Nanobody design against the bacterial UPF0225 protein ETU37_19980

This site on the bacterial UPF0225 protein ETU37_19980 posed a problem of mixed chemistry. A long loop presented exposed backbone and charged side chains alongside hydrophobic ones, next to aromatic and aliphatic residues from helices and strands. A binder had to cover nonpolar surface while accommodating the polar groups around it.

Target sequence: MGEPCPCGSGGPYVACCDPLHDGGAAATAEALMRSRYAAYALDRTDYVFRTWHPRTRPDDLTSAPMTWLGLDVLRTEDGGPDDDTGVVEFVARYQGPRGVERVHEVSRFERRAGRWVYVDGVVS

Starting nanobody (VHH) sequence: EVQLVESGGGLVQPGRSLTLSCAASGFTVFTNRMGWYRQAPGKQRELVAAIFRFLIKYADSVKGRFTISRDNAKNSIYLQMNSLRPEDTALYYCAAGDGKGEFDYWGQGTQVTVSS

The two are predicted to dock like this:
Amino acid sequence: MGEPCPCGSGGPYVACCDPLHDGGAAATAEALMRSRYAAYALDRTDYVFRTWHPRTRPDDLTSAPMTWLGLDVLRTEDGGPDDDTGVVEFVARYQGPRGVERVHEVSRFERRAGRWVYVDGVVS
Amino acid sequence: EVQLVESGGGLVQPGRSLTLSCAASGFTVFTNRMGWYRQAPGKQRELVAAIFRFLIKYADSVKGRFTISRDNAKNSIYLQMNSLRPEDTALYYCAAGDGKGEFDYWGQGTQVTVSS
């Protein structure tokens, strides 16, 4: 069946995020968000940066080696195939130095030249 | 007011370890670029490690020996320094800025001295 996709979609990686990591366009903001999580989990720093809005993208960094423990998408607002902006709220969990840690973010996405990119987010 | 307070420096023998801490106030460490810099006498200040969200950078001279980490609940970053060498002797600074690579805020520094 193939290895499960790190994004938690329930499907195998090769049928979920792998096509996006190989150059396909995410159809929705949620699909982009999930593919970015999977890229972090698989140390695909190139994908993380090329899907980051140029205005907000950090420079001169690489993904940290981390043990990712799961992703829950809580809601979306817009971000569909015909939208130009979208919002995805999620919780991601990882192994921190003092135990399991989480990030809860309301992330904003924009479509640029037909492709979704991450802009920024509010963390709580 | 933004403040960065370093601690954990000291005198250690070569080959030993130290952990530096930097407690931040007035902003959130996760959403800002944080870094450790060091300056030895007569040398320019140099980046040791940086962290922003889940992205990191290390100077080549410390890769494999030093680890930057973050504790969001304590609003702090750390530098675990293993296999210390005399050339690691320096005043170590915590720094903060936005995600674009410039650092606007600096701590007072904590001295690390590695000698027998």

All structures and outcomes here were computed, and none was tested by experiment. Residues are numbered sequentially along each chain, without an antibody numbering scheme.

In the starting model, the binder's CDR2 lay along the target loop. Binder F54 sat among target Y40, M66, W68, Y94 and V103, binder L55 met target F49, W52 and L61, and binder R53 formed a salt bridge with target E105. CDR1 covered target V103 and V123, while K100 in CDR3 reached the loop backbone. Each design was made from, and compared with, the best one so far, called the template.

Predicted engagement of the target by the K100R variant persisted essentially unchanged. The CDR3 lysine had hydrogen-bonded to the backbone of target P54 and R57 and rested against T56. Arginine kept those bonds and exchanged the T56 contact for a bond to the backbone of target R55, apparently an even trade. The starting sequence remained the template.

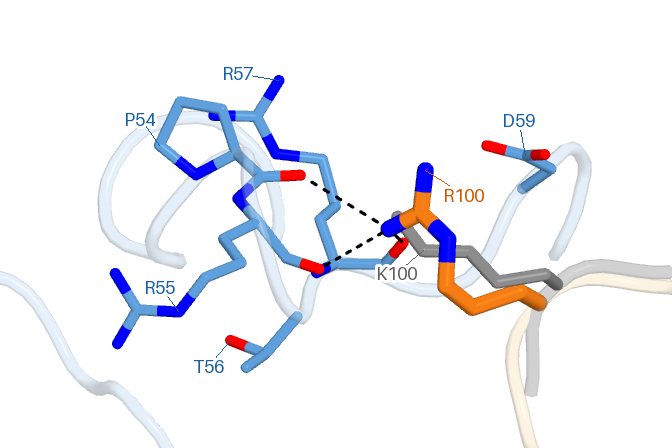
Binder K100R beside target P54, R55, T56, R57 and D59, with the old side chain gray, the new one orange and target residues blue. Each close-up shows one of several predicted models, with close polar atoms joined by dashes; the discussion ignores those that don't recur across predictions.

Computationally, the binder carrying A50Y/F54I bound far less favorably than the template and was dropped. In CDR2, A50 had only grazed target L61, whereas F54 had occupied the aromatic pocket and made a backbone hydrogen bond with target A64. The variant could not be placed reliably on the target. Losing the ring or crowding position 50 could each have been responsible.

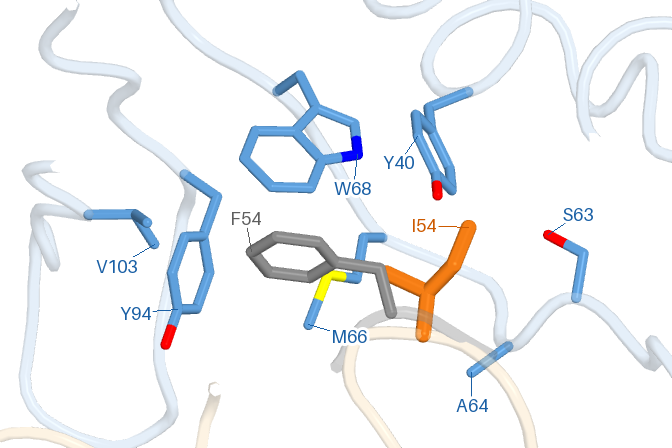
Binder F54I with target Y40, S63, A64, M66, W68, Y94 and V103.

T31G/I56T gave a binder likely on par with the template, which stayed in place. Glycine in CDR1 gave up the contact with target V123. Threonine in CDR2 lost the packing against target A64 but kept the main-chain hydrogen bond with target T62. Binder R33 also lost its bond to the backbone of target D59, so these lost contacts seemed to contribute little overall.

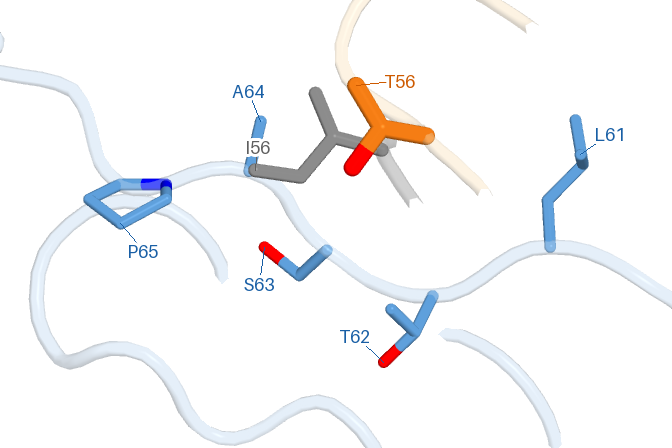
Binder I56T with target L61, T62, S63, A64 and P65.

Swapped into the template, T28I boosted predicted binding and was carried forward. The CDR1 threonine had made no lasting contact, while isoleucine brushed target V123, and binder L55 gained a contact with target P58. A more hydrophobic side chain plausibly suited the valine on this strand, although so light a touch explained the gain only in part.

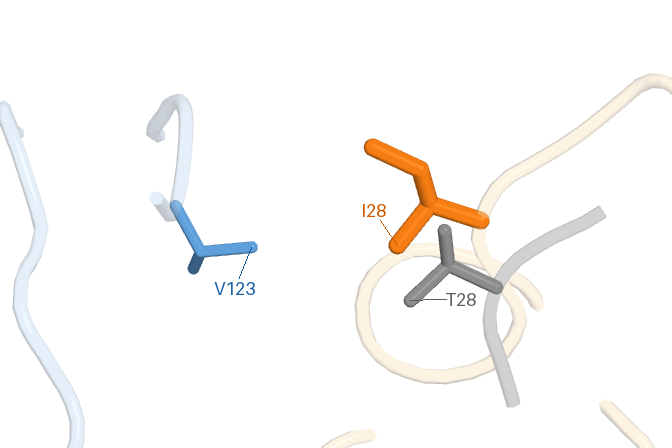
Binder T28I with target V123.

Modelled engagement of the target by the K100E variant waned, and lysine was retained. Glutamate lost the hydrogen bonds to the backbone of target P54 and R57 and found no stable replacement, while binder L55 slipped off target P58. Backbone carbonyls need a hydrogen-bond donor, which a carboxylate lacks, and this probably accounted for the loss.

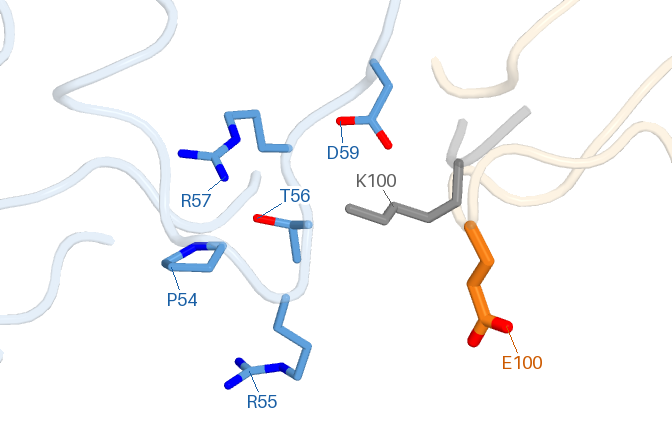
Binder K100E with target P54, R55, T56, R57 and D59.

The binder carrying D98N was computed to bind comparably to the template and was not adopted. Neither aspartate nor asparagine at this CDR3 position held a contact with the target, consistent with the removal of its charge mattering little.

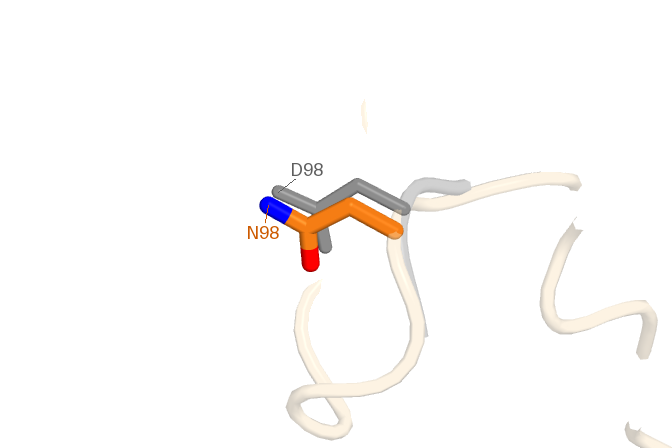
Binder D98N, with no target residue near enough to be drawn.

F54I/K100D likely made a far poorer binder than the template and was discarded. The mutations removed both the CDR2 ring seated among the target's aromatics and the CDR3 donor to the backbone of target P54 and R57. No dependable model of the complex emerged. Isoleucine at position 54 had again accompanied a large loss, but its share could not be separated from that of the acid at position 100.

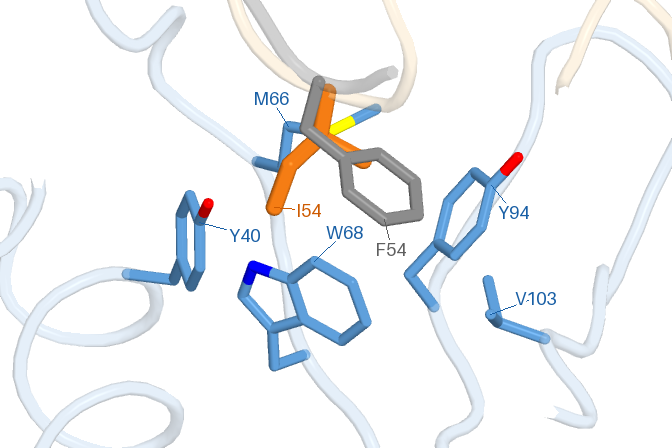
Binder F54I with target Y40, M66, W68, Y94 and V103.

Introduced into the template, F30Y/A50L impaired predicted binding and was set aside. Tyrosine in CDR1 covered target V103 and V123 just as phenylalanine had. Leucine in CDR2 pressed more fully against target L61 than alanine, while binder R33 lost its contact with that residue. The hydroxyl may have been poorly suited to the valines, or leucine may have displaced the arginine; the pair did not distinguish these explanations.

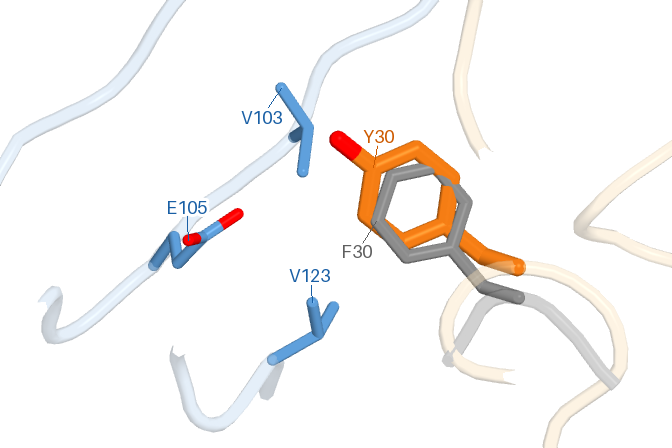
Binder F30Y with target V103, E105 and V123.

Predicted engagement of the target by the F52Y/G99S variant intensified, and both mutations joined T28I in the template. Tyrosine in CDR2 preserved the ring's contacts with target W52, P58 and L61. In CDR3, where glycine had only skimmed target P58, serine hydrogen-bonded to the backbone of target T56, and binder K100 gained packing against target R57. A better fit of CDR3 to the loop was a plausible cause, though neither mutation was tested alone.

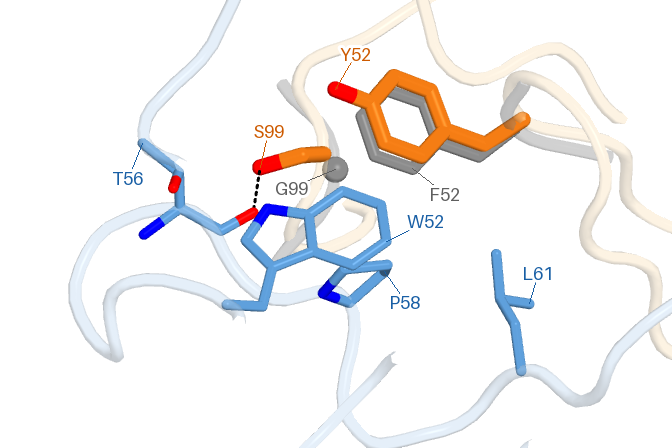
Binder F52Y/G99S with target W52, T56, P58 and L61.

Computationally, the binder carrying K100N bound less favorably than the template and was rejected. Lysine had bonded to the backbone of target P54 and R57, lain against R57 and formed a salt bridge with target D59. The shorter, neutral asparagine bonded only to the backbone of target R57 and D59. Binder S99 also lost its bond to target T56, and binder I28 and R53 lost contact with target V123 and W52, respectively. Hydrogen bonding alone seemed insufficient to replace lysine.

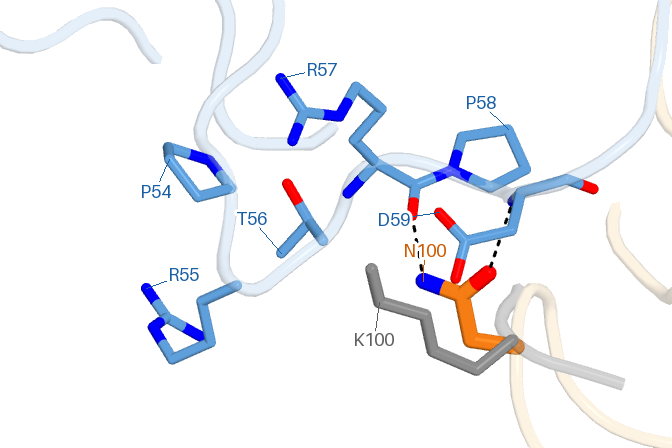
Binder K100N with target P54, R55, T56, R57, P58 and D59.

R53G gave a likely poorer binder than the template, so arginine stayed. This CDR2 side chain had paired with target E105, lain against target W52, and hydrogen-bonded to target Y118 and the G121 backbone. Glycine kept none of this, and binder I28 lost its contact with target V123. Arginine's long stem and charged tip appeared well matched to this mixed patch, although added flexibility from glycine could also have contributed.

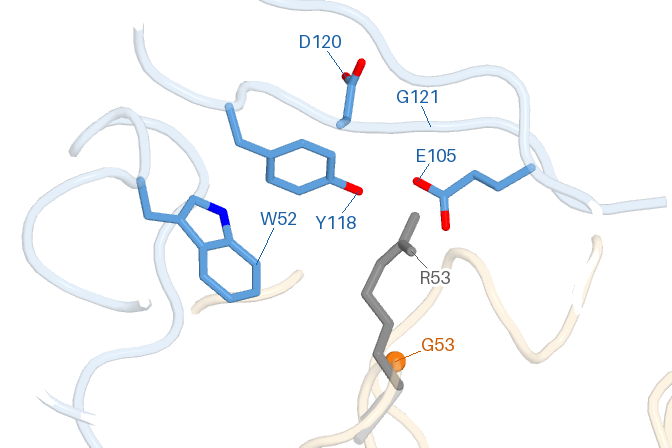
Binder R53G with target W52, E105, Y118, D120 and G121.

Placed in the template, R33M boosted predicted binding and was kept. The CDR1 arginine had formed a salt bridge with target D60 and touched target L61, and methionine retained only the L61 contact. Binder K57 also lost its salt bridge with target D60, while binder Y52 and L55 lost contact with target L61 and P58, respectively. These losses did not explain the improvement. Possibly a neutral side chain cost less to bury beside leucine than a charged one.

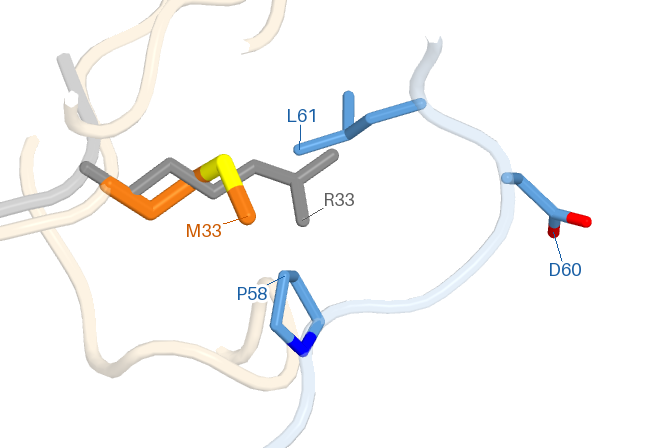
Binder R33M with target P58, D60 and L61.

Modelled engagement of the target by the K57M variant remained about the same, and the template kept its lysine. That CDR2 residue had rested against target D60 and L61, whereas methionine touched only L61. With the salt bridge already gone from the template, the charge presumably had little left to contribute.

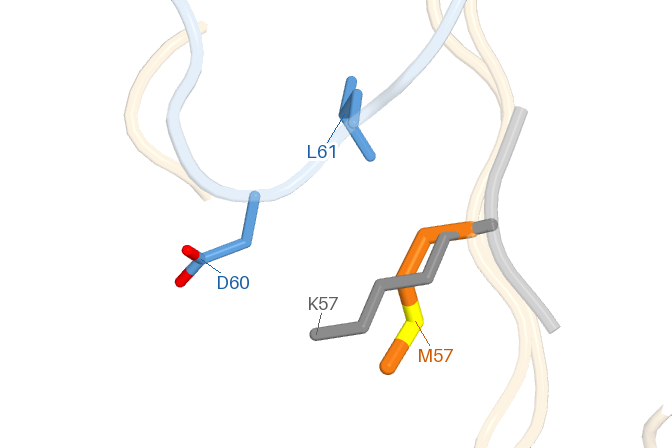
Binder K57M with target D60 and L61.

The binder carrying L55I was computed to bind less favorably than the template and was not retained. Leucine in CDR2 had nestled against target F49, W52, L61 and T62. Isoleucine kept these neighbors and added target Y40 and S63, while binder K100 gained a salt bridge with target D59. The added contacts thus did not account for the result. Branching nearer the backbone may have strained the loop or fitted the hydrophobic surface less well.

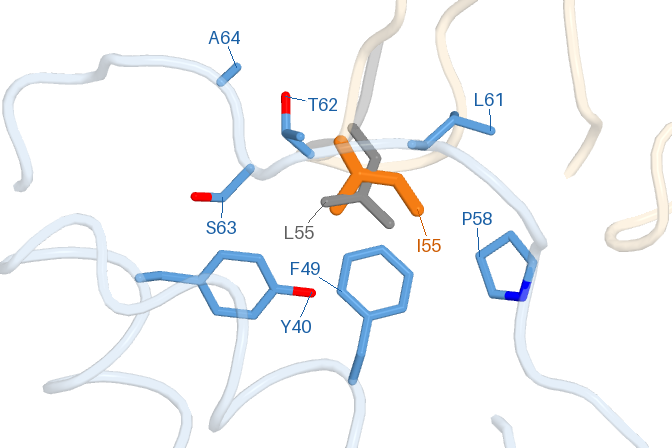
Binder L55I with target Y40, F49, P58, L61, T62, S63 and A64.

F54N/L55I likely made a far poorer binder than the template and was discarded. Both CDR2 residues had sat against the target's hydrophobic side chains, and the variant yielded no trustworthy bound arrangement. Because L55I alone had cost less in the same template, the further loss pointed to F54N. A small polar amide was presumably a poor substitute for a ring among target Y40, M66, W68, Y94 and V103.

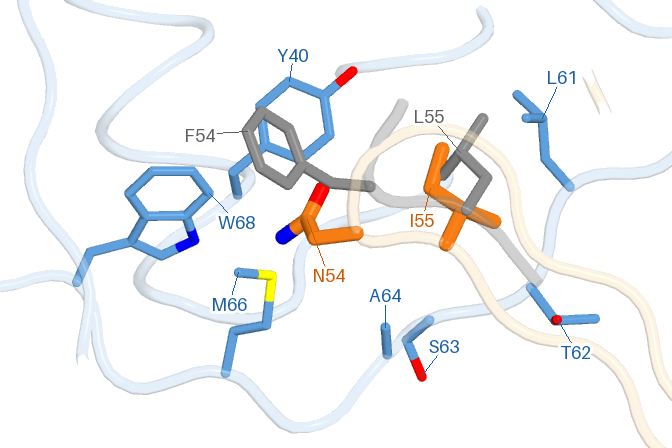
Binder F54N/L55I with target Y40, L61, T62, S63, A64, M66 and W68.

Swapped into the current template, K100R impaired predicted binding, and lysine stayed. Arginine held the hydrogen bond to the backbone of target P54 but lost both the bond and the packing that lysine had made with target R57. The same mutation had been neutral in the starting sequence. The intervening changes, perhaps the adjacent G99S, may have left CDR3 less able to accommodate the bulkier group.

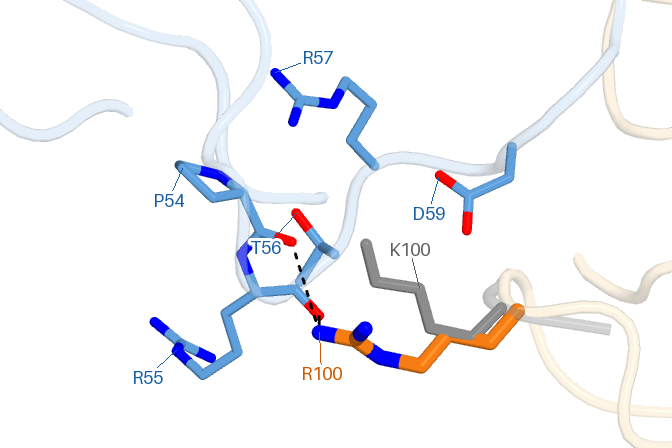
Binder K100R with target P54, R55, T56, R57 and D59.

The best design overall carried T28I/R33M/F52Y/G99S. It was predicted to bind far better than the starting nanobody, with moderate confidence in the modelled interface.

Final sequence: EVQLVESGGGLVQPGRSLTLSCAASGFIVFTNMMGWYRQAPGKQRELVAAIYRFLIKYADSVKGRFTISRDNAKNSIYLQMNSLRPEDTALYYCAAGDSKGEFDYWGQGTQVTVSS

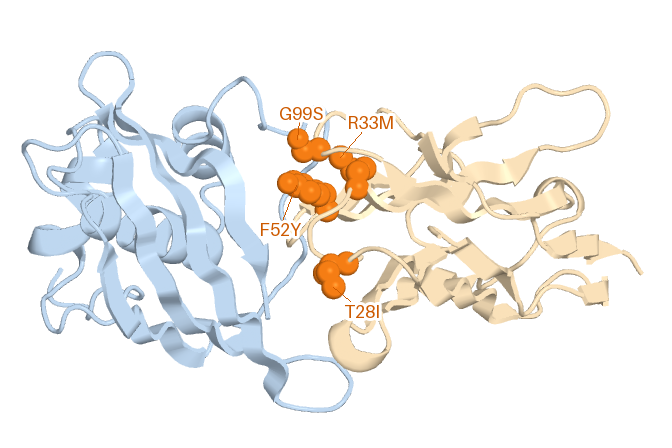
The whole final complex, with the target pale blue, the binder pale orange and the side chains that differ from the start as orange spheres.

The predictions favored an interface centered on CDR2. Binder F54 supplied a ring for the pocket around target Y40, W68 and Y94, binder L55 fitted against target F49, W52 and L61, and binder R53 met target E105 and Y118. Main-chain bonds from binder positions 54 and 56 tied this segment to the target loop. In CDR3, lysine was the preferred donor at position 100 for the loop's backbone, and binder S99 was favored jointly with Y52 in CDR2. In CDR1, hydrophobic side chains did better at position 28, beside target V123, and position 33, beside target L61.

The predictions argued against an acid or a short amide at binder position 100, arginine there in the improved background, glycine at 53 and isoleucine at 55. Every design that replaced binder F54 fared far worse, though each carried a second mutation. Larger residues at binder position 50 and tyrosine at 30 appeared only in losing pairs and remained suspect, while positions 31, 56, 57 and 98 tolerated the substitutions tried. Overall, the predictions seemed to favor side chains that fitted the hydrophobic patches and the loop backbone over ones that merely added contacts or salt bridges.